# Editing a minibinder against an HxlR family regulator

The target is an HxlR family transcriptional regulator from Streptomycetaceae.

Target sequence: MTTGSHETTSTRPPALRLERGSVHDEACPSFQGAVELVGRRWTGAILFAASRGARRFGEYRAVIAGISDRLLAQRLKELEAEGLIARSVIPSTPVQVRYELAPDGQALIAALQPLAQWSARRLRRVG

Starting binder: PYLPIDLPGVTQRVEDGTIIITFPKDIAEDVRDYIKNQIYVNKYDMEERVEGDNIIFYARPAQ

Computed backbone of the complex, before any changes:
Amino acid sequence: MTTGSHETTSTRPPALRLERGSVHDEACPSFQGAVELVGRRWTGAILFAASRGARRFGEYRAVIAGISDRLLAQRLKELEAEGLIARSVIPSTPVQVRYELAPDGQALIAALQPLAQWSARRLRRVG
Amino acid sequence: PYLPIDLPGVTQRVEDGTIIITFPKDIAEDVRDYIKNQIYVNKYDMEERVEGDNIIFYARPAQ
């Protein structure tokens, strides 16, 4: 097998270690998917609120500054579809709808703690 | 077709492509939020009016 690692020529760009087209939206699902999921607007705020005991729609609305009812409803639906939030409908009088942190959401929040700590350290240095 | 909302004190009718949802203005906030959620997740925009002791939501397809 000829490895070209030491056969570089000065007139060509360095050898690309990937096939053309191999890096796409889903090329590294574990990394890219996580970044896109947590970077979606309001996702972090909603998951954080859920981790702090928010369950009812109005509770999320109250603690998340600036979110509209439309966007909150859409994001909760998306997070439910991703398995991060569990939605329950309790047919009481009046009806109760709860949005609670699912096990995967709990795991995601825990996985974000080092990132939050890294971010906090950066903000202190900007002083 | 109308939204999947079947709740005491809440009426729903369809008029010229608009879904009109009427309920008492003293209805529980959680019920009001539930109705709004059904409107928004089903891709409608809504306009709210107060008429007497009732609140009326006019839901039209969002663009």

All structures here are predicted, and every binding outcome is computed from their interfaces rather than measured.

## D30Q/Q38W/Y40L

D30Q/Q38W/Y40L comes out far behind the starting design in the prediction, with no reliable placement. All three sites lie on the binder's first helix. Asp30 gives up the charge that pairs with target Arg56, Gln38 grows bulky beside target Arg87, and Tyr40 loses the ring lying against target Asp69, Arg70 and Ala73. Any could be responsible.

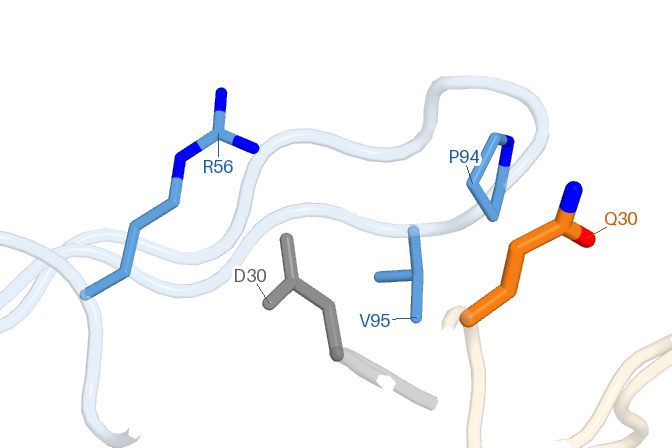
D30Q laid onto the earlier pose near target Arg56, Pro94 and Val95, with the old side chain gray, the new one orange and target residues blue. In every panel, a dashed line is a polar contact in that particular model; only those that persist from model to model count as bonds in the text.

## V31N/V41Q/K43D

With V31N/V41Q/K43D, predicted binding is much stronger. Asn31 keeps valine's contact with target Pro94 and adds a hydrogen bond to the target's Val95 backbone. Gln41 retains the contacts with target Ala73 and Lys77 while gaining hydrogen bonds to the Ala73 backbone and Tyr99. Loop residue Asp43 only grazes target Lys77, though it removes a like charge.

The binder loses hydrogen bonds from Asn37 to target Tyr99 and from Tyr44 to target Arg70. The new amides plausibly outweigh that, but no edit is isolated. This mutant becomes the template.

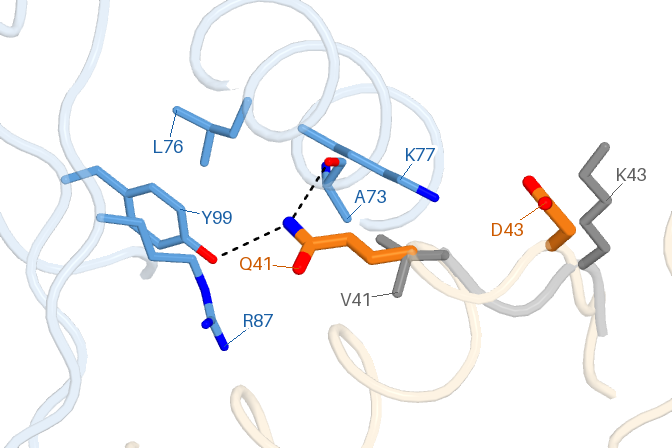
V41Q/K43D with target Ala73, Leu76, Lys77, Arg87 and Tyr99.

## Y34F/Y40H

Y34F/Y40H is far less likely to bind, by the model, and finds no convincing pose. In the template, Tyr34 rests on target Val95 and Val97, and phenylalanine removes only its hydroxyl. Histidine offers a smaller, more polar ring to the target helix under Tyr40, which may be the greater disturbance.

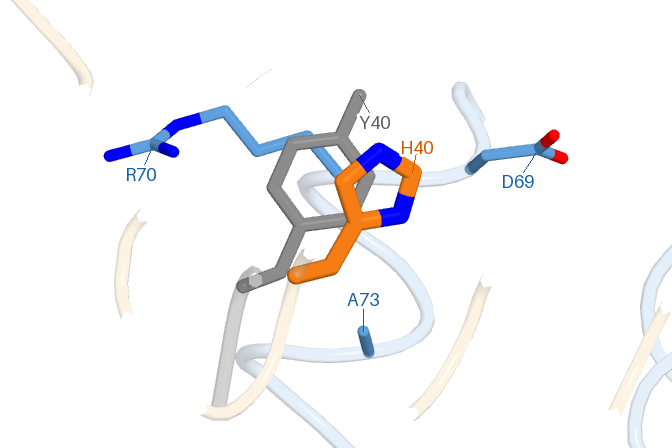
Y40H with target Asp69, Arg70 and Ala73.

## Y34F/Y40D

Y34F/Y40D also falls far behind in the prediction, its placement uncertain. Aspartate could pair with target Arg70, but it lacks tyrosine's broad surface and brings negative charge near target Asp69. Since Y34F is present again, the two tyrosines' roles remain entangled.

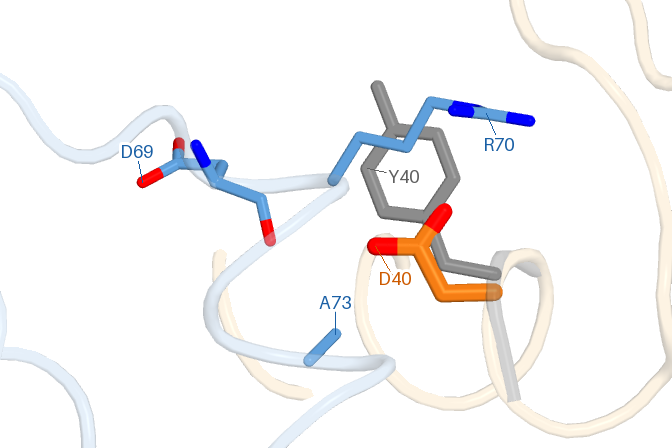
Y40D laid onto the earlier pose beside target Asp69, Arg70 and Ala73.

## L7D/Y34V/Q41M

Predicted binding is much weaker for L7D/Y34V/Q41M, which has no dependable pose. Leu7, in a binder loop, shares target Val95 with Tyr34, and these edits put a charge and a smaller side chain against that nonpolar patch. Methionine also lacks the amide that Gln41 uses for hydrogen bonding.

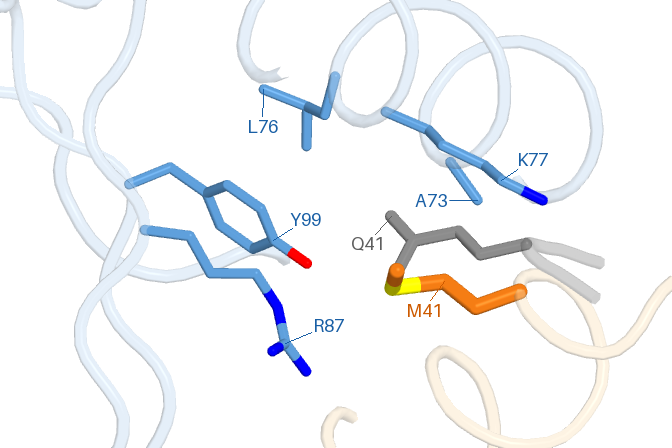
Q41M with target Ala73, Leu76, Lys77, Arg87 and Tyr99.

## E29L/D30Y/N31K

E29L/D30Y/N31K lands far behind the template in the prediction, without settling on the target. Binder Glu29 and Asp30 lose the charges that pair with target Arg61 and Arg56, and lysine replaces the Asn31 amide bonded to the target's Val95 backbone. Making this stretch positive probably suits the nearby arginines poorly.

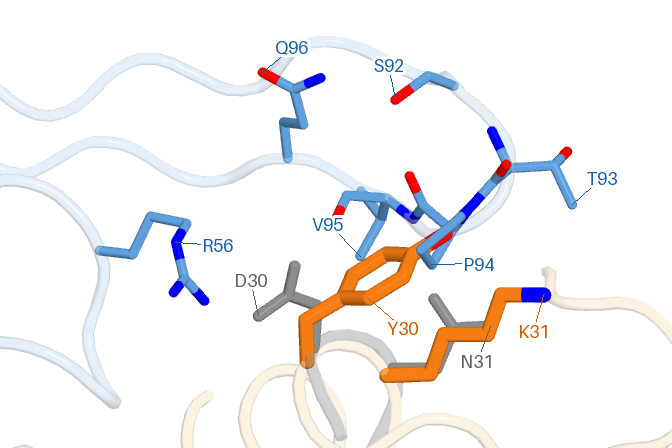
D30Y/N31K laid onto the earlier pose near target Arg56 and the Ser92 to Gln96 loop.

## L7V/Y40N/D43S

The model rates L7V/Y40N/D43S much less likely to bind and cannot place it reliably. Valine shortens the binder's reach toward target Val95, and serine replaces an aspartate that hardly meets target Lys77. Losing the Tyr40 ring is a likely cause, as every mutant without it has fared badly.

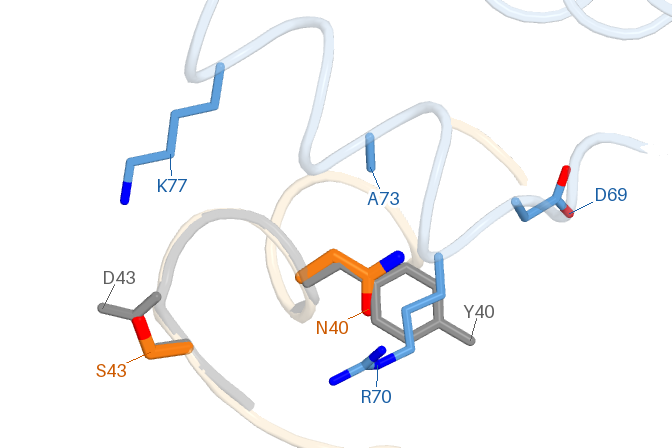
Y40N/D43S laid onto the earlier pose with target Asp69, Arg70, Ala73 and Lys77.

## L7W/N37M

L7W/N37M comes out behind in the prediction. Trp7 still touches target Val95, and Met37 extends asparagine's contact with target Phe57 to Val97 and Tyr99. However, the binder loses its Ala28 contact with target Pro94 and the salt bridges from Glu29 and Asp30. One of the larger side chains may shift the start of the helix, offsetting the added packing.

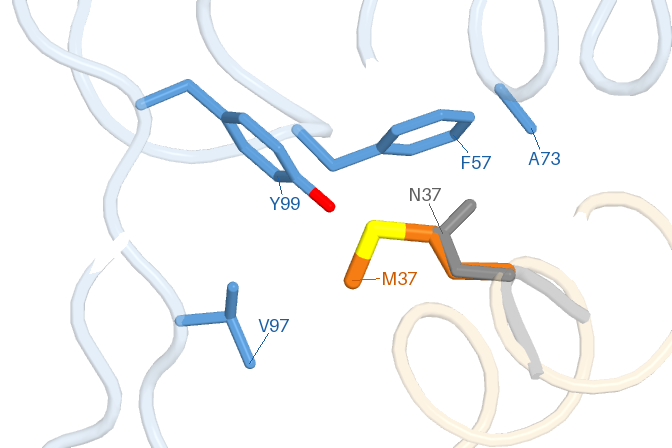
N37M with target Phe57, Ala73, Val97 and Tyr99.

## E29Y/N37W

For E29Y/N37W, predicted binding is far weaker and no clear pose emerges. Tyrosine cannot reproduce the Glu29 salt bridge to target Arg61. Tryptophan may simply be too large for the space beside target Phe57, where Asn37 sits.

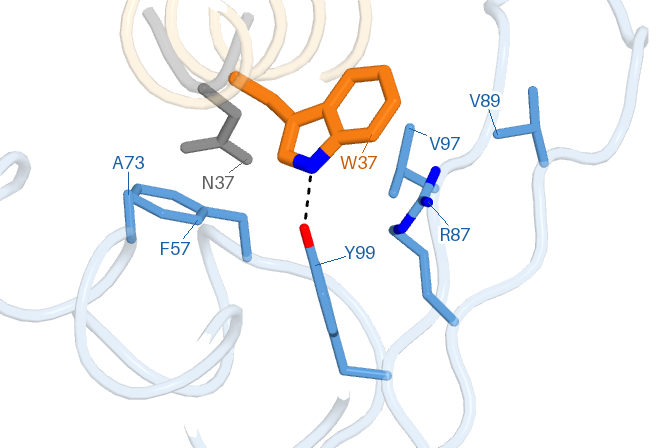
N37W with target Phe57, Ala73, Arg87, Val97 and Tyr99.

## D33V/Y34I/N37M

D33V/Y34I/N37M trails far behind in the prediction. Val33 keeps contact with target Phe57 but loses the salt bridge to target Arg61, which now has binder Lys36 close by as a like charge. Ile34 holds target Val97 but not Val95, and binder Leu7 and Asn31 also let go of that target loop. Met37 reaches target Tyr99 as well as Phe57, apparently too little compensation.

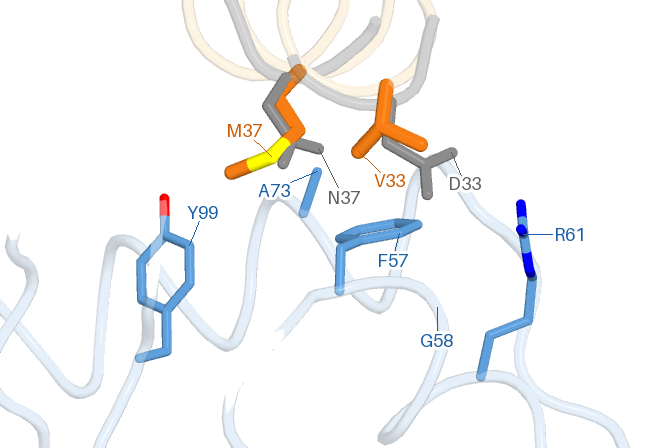
D33V/N37M with target Phe57, Gly58, Arg61, Ala73 and Tyr99.

## L7K/E29K

By the model, L7K/E29K is much less likely to bind, and its position is unresolved. Lysine replaces the nonpolar leucine against target Val95, while the charge reversal at binder position 29 could turn attraction to target Arg61 into repulsion.

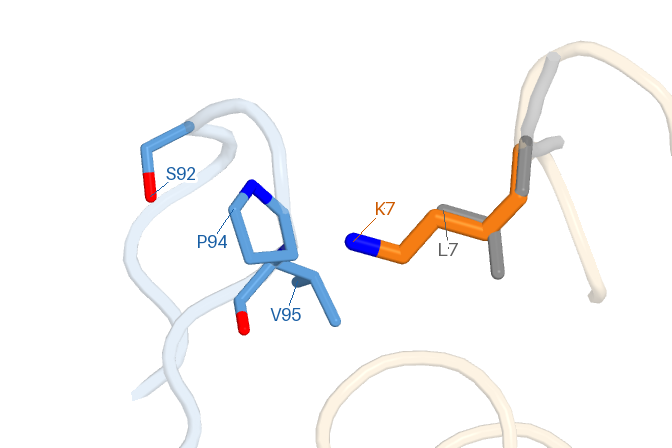
L7K laid onto the earlier pose near target Ser92, Pro94 and Val95.

## A28Y/K36G

A28Y/K36G gives much weaker predicted binding and no trustworthy pose. Tyrosine may crowd target Pro94, which the small Ala28 touches from a binder loop. Glycine removes the Lys36 salt bridge to target Asp69 and could also loosen the binder helix.

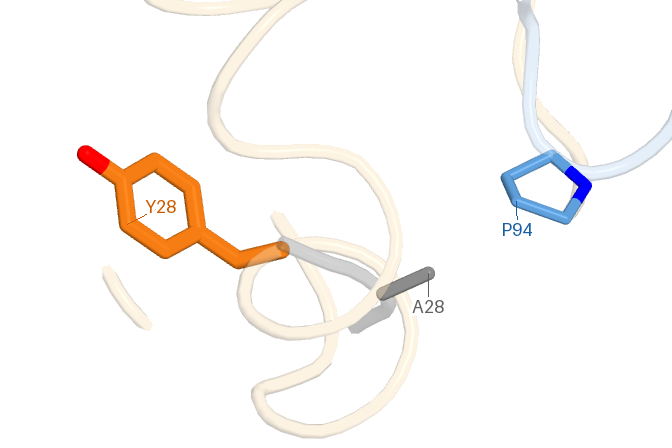
A28Y laid onto the earlier pose beside target Pro94.

## Q41L/D43S

The prediction puts Q41L/D43S far behind, with no settled placement. Leucine cannot make the Gln41 side-chain hydrogen bonds to target Tyr99 and the Ala73 backbone. That fits the results with valine and methionine there, although the loss of binder Asp43's charge near target Lys77 may contribute.

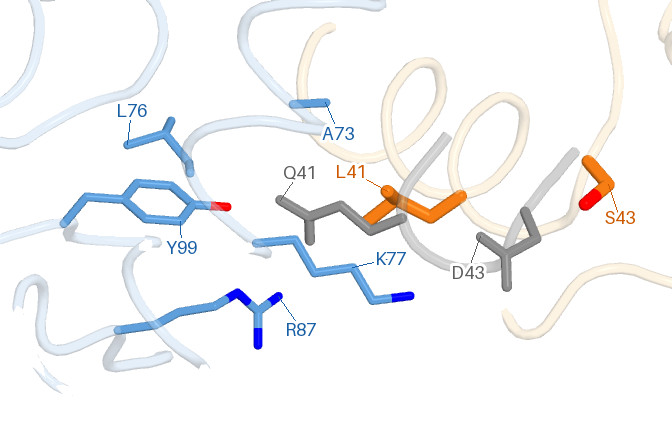
Q41L/D43S with target Ala73, Leu76, Lys77, Arg87 and Tyr99.

## L7F/K36R

Predicted binding drops sharply with L7F/K36R, and the pose becomes uncertain. Phenylalanine remains nonpolar beside target Val95, and arginine keeps the charge that pairs with target Asp69. Both are bulkier, but the template's contacts do not explain so large a loss.

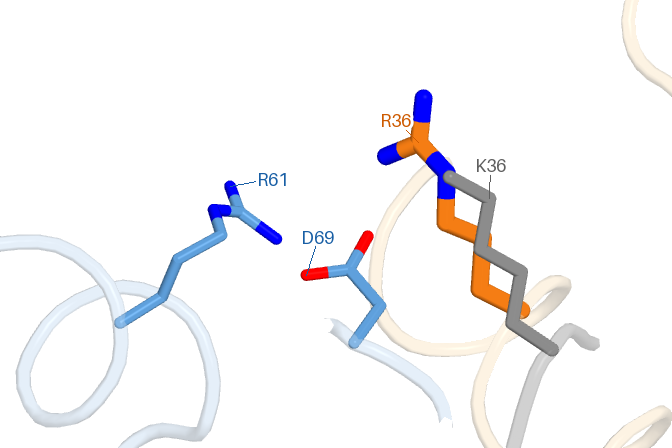
K36R with target Arg61 and Asp69.

## E29D/D30E

E29D/D30E comes out ahead in the prediction and becomes the template. The shorter Asp29 loses the salt bridge to target Arg61 and has no steady contact. Glu30 stays against target Pro94 but drops the bridge to target Arg56. These changes do not explain the gain, though they suggest neither bridge is essential while both binder residues stay acidic.

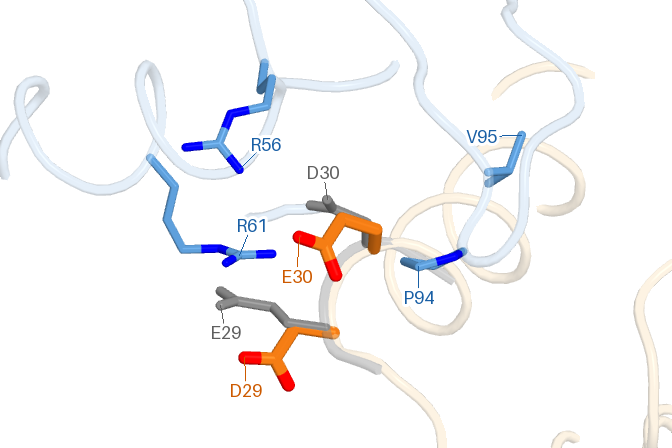
E29D/D30E with target Arg56, Arg61, Pro94 and Val95.

## D29E/N37L

With D29E/N37L, predicted binding is stronger again. Restoring Glu29 recovers the salt bridge to target Arg61. Where Asn37 packs only against target Phe57, leucine also meets target Ala73, Val97 and Tyr99, plausibly fitting this largely nonpolar pocket without excess bulk. Both edits carry forward into the new template.

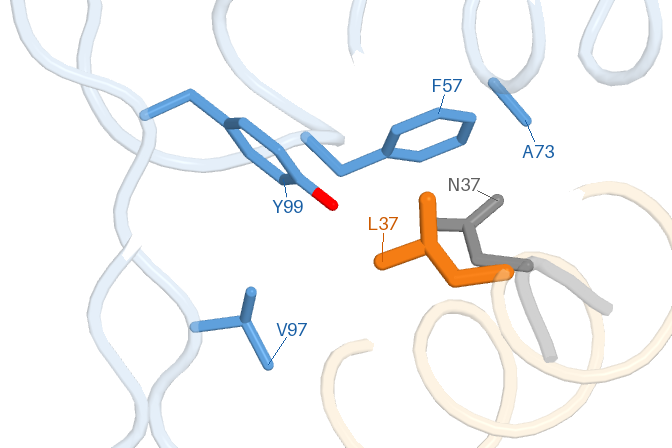
N37L with target Phe57, Ala73, Val97 and Tyr99.

## E30D/N31D/I55T

E30D/N31D/I55T comes out about level in the prediction, so the template stays. Asp30 regains the salt bridge to target Arg56, and Asp31 preserves asparagine's contacts with target Pro94 and the Val95 backbone. Binder position 55, on a strand, makes no steady target contact with either side chain.

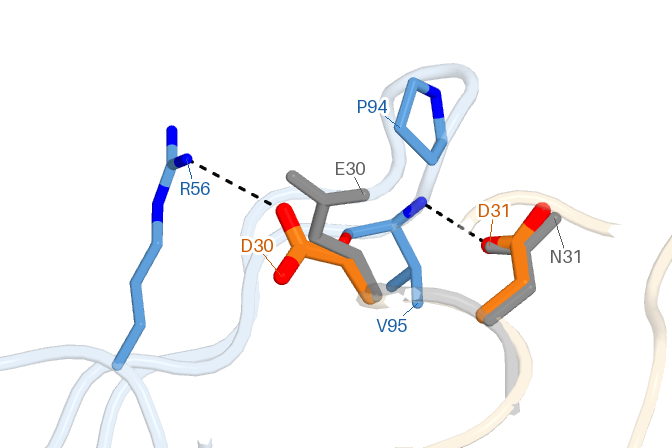
E30D/N31D with target Arg56, Pro94 and Val95.

## E30D/L37I

The model finds E30D/L37I about as likely to bind as the template, which is retained. Ile37 keeps only target Phe57 among leucine's partners. Meanwhile, binder Asp30 pairs with target Arg56 and binder Gln38 gains a hydrogen bond to target Arg87. These gains may balance the reduced packing, or leucine's wider contact may not be required.

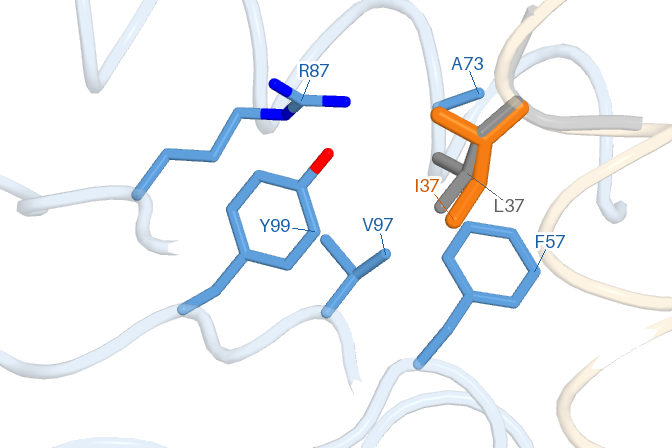
L37I with target Phe57, Ala73, Arg87, Val97 and Tyr99.

## E30Y/D33R

E30Y/D33R is far behind in the prediction and has no credible pose. Tyrosine replaces an acid beside target Pro94 with a bulky ring. Arginine reverses the charge of Asp33, which lies against target Phe57 and pairs with target Arg61, so repulsion is a likely contributor.

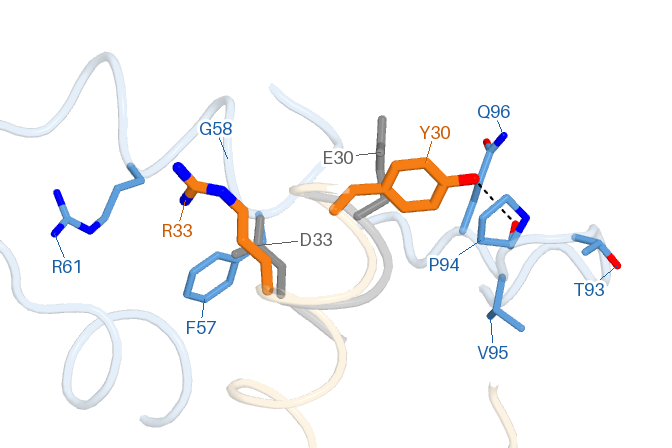
E30Y/D33R with target Phe57, Arg61, Pro94 and Val95.

## The final design

The best design overall is the template reached with D29E/N37L, which differs from the start by D30E/V31N/N37L/V41Q/K43D. Its predicted binding is much stronger than the starting design's, and its modelled interface is confident.

Final binder: PYLPIDLPGVTQRVEDGTIIITFPKDIAEENRDYIKLQIYQNDYDMEERVEGDNIIFYARPAQ

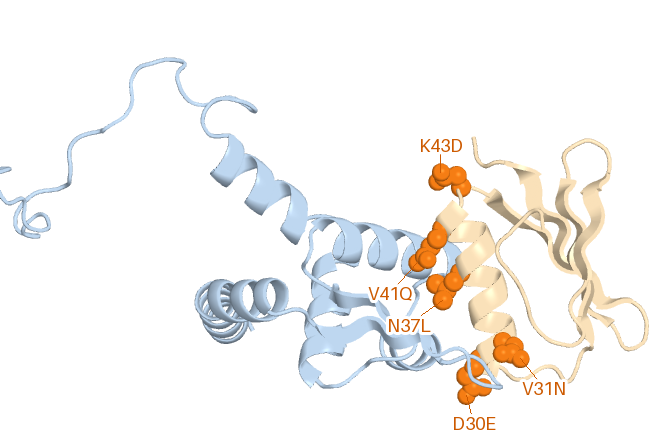
The final complex, with the target pale blue, the binder pale orange and side chains that differ from the start as orange spheres.

## What this target wants

The predictions favor an interface carried mainly by the binder's first helix. At its center, leucine or isoleucine at 37 meets target Phe57, and Tyr40 covers target Asp69, Arg70 and Ala73. Gln41 supplies hydrogen bonds to target Tyr99 and the Ala73 backbone. Around the target's Pro94 and Val95 loop, the favored binder residues are Leu7, a small Ala28, Tyr34, and asparagine or aspartate at 31 to bond with the backbone.

Charge matching is favored too. Binder Asp33 and Glu29 face target Arg61, Lys36 pairs with target Asp69, and Asp45 pairs with target Arg70. Either acid serves at binder position 30, and Asp43 is retained near target Lys77 despite little direct contact.

The predictions discourage positive charge at binder positions 29, 31 and 33, nonpolar replacements for Gln41, losing either interface tyrosine, and large rings at 7, 28, 30 or 37. Every mutant combines edits, so these preferences are inferences about individual positions.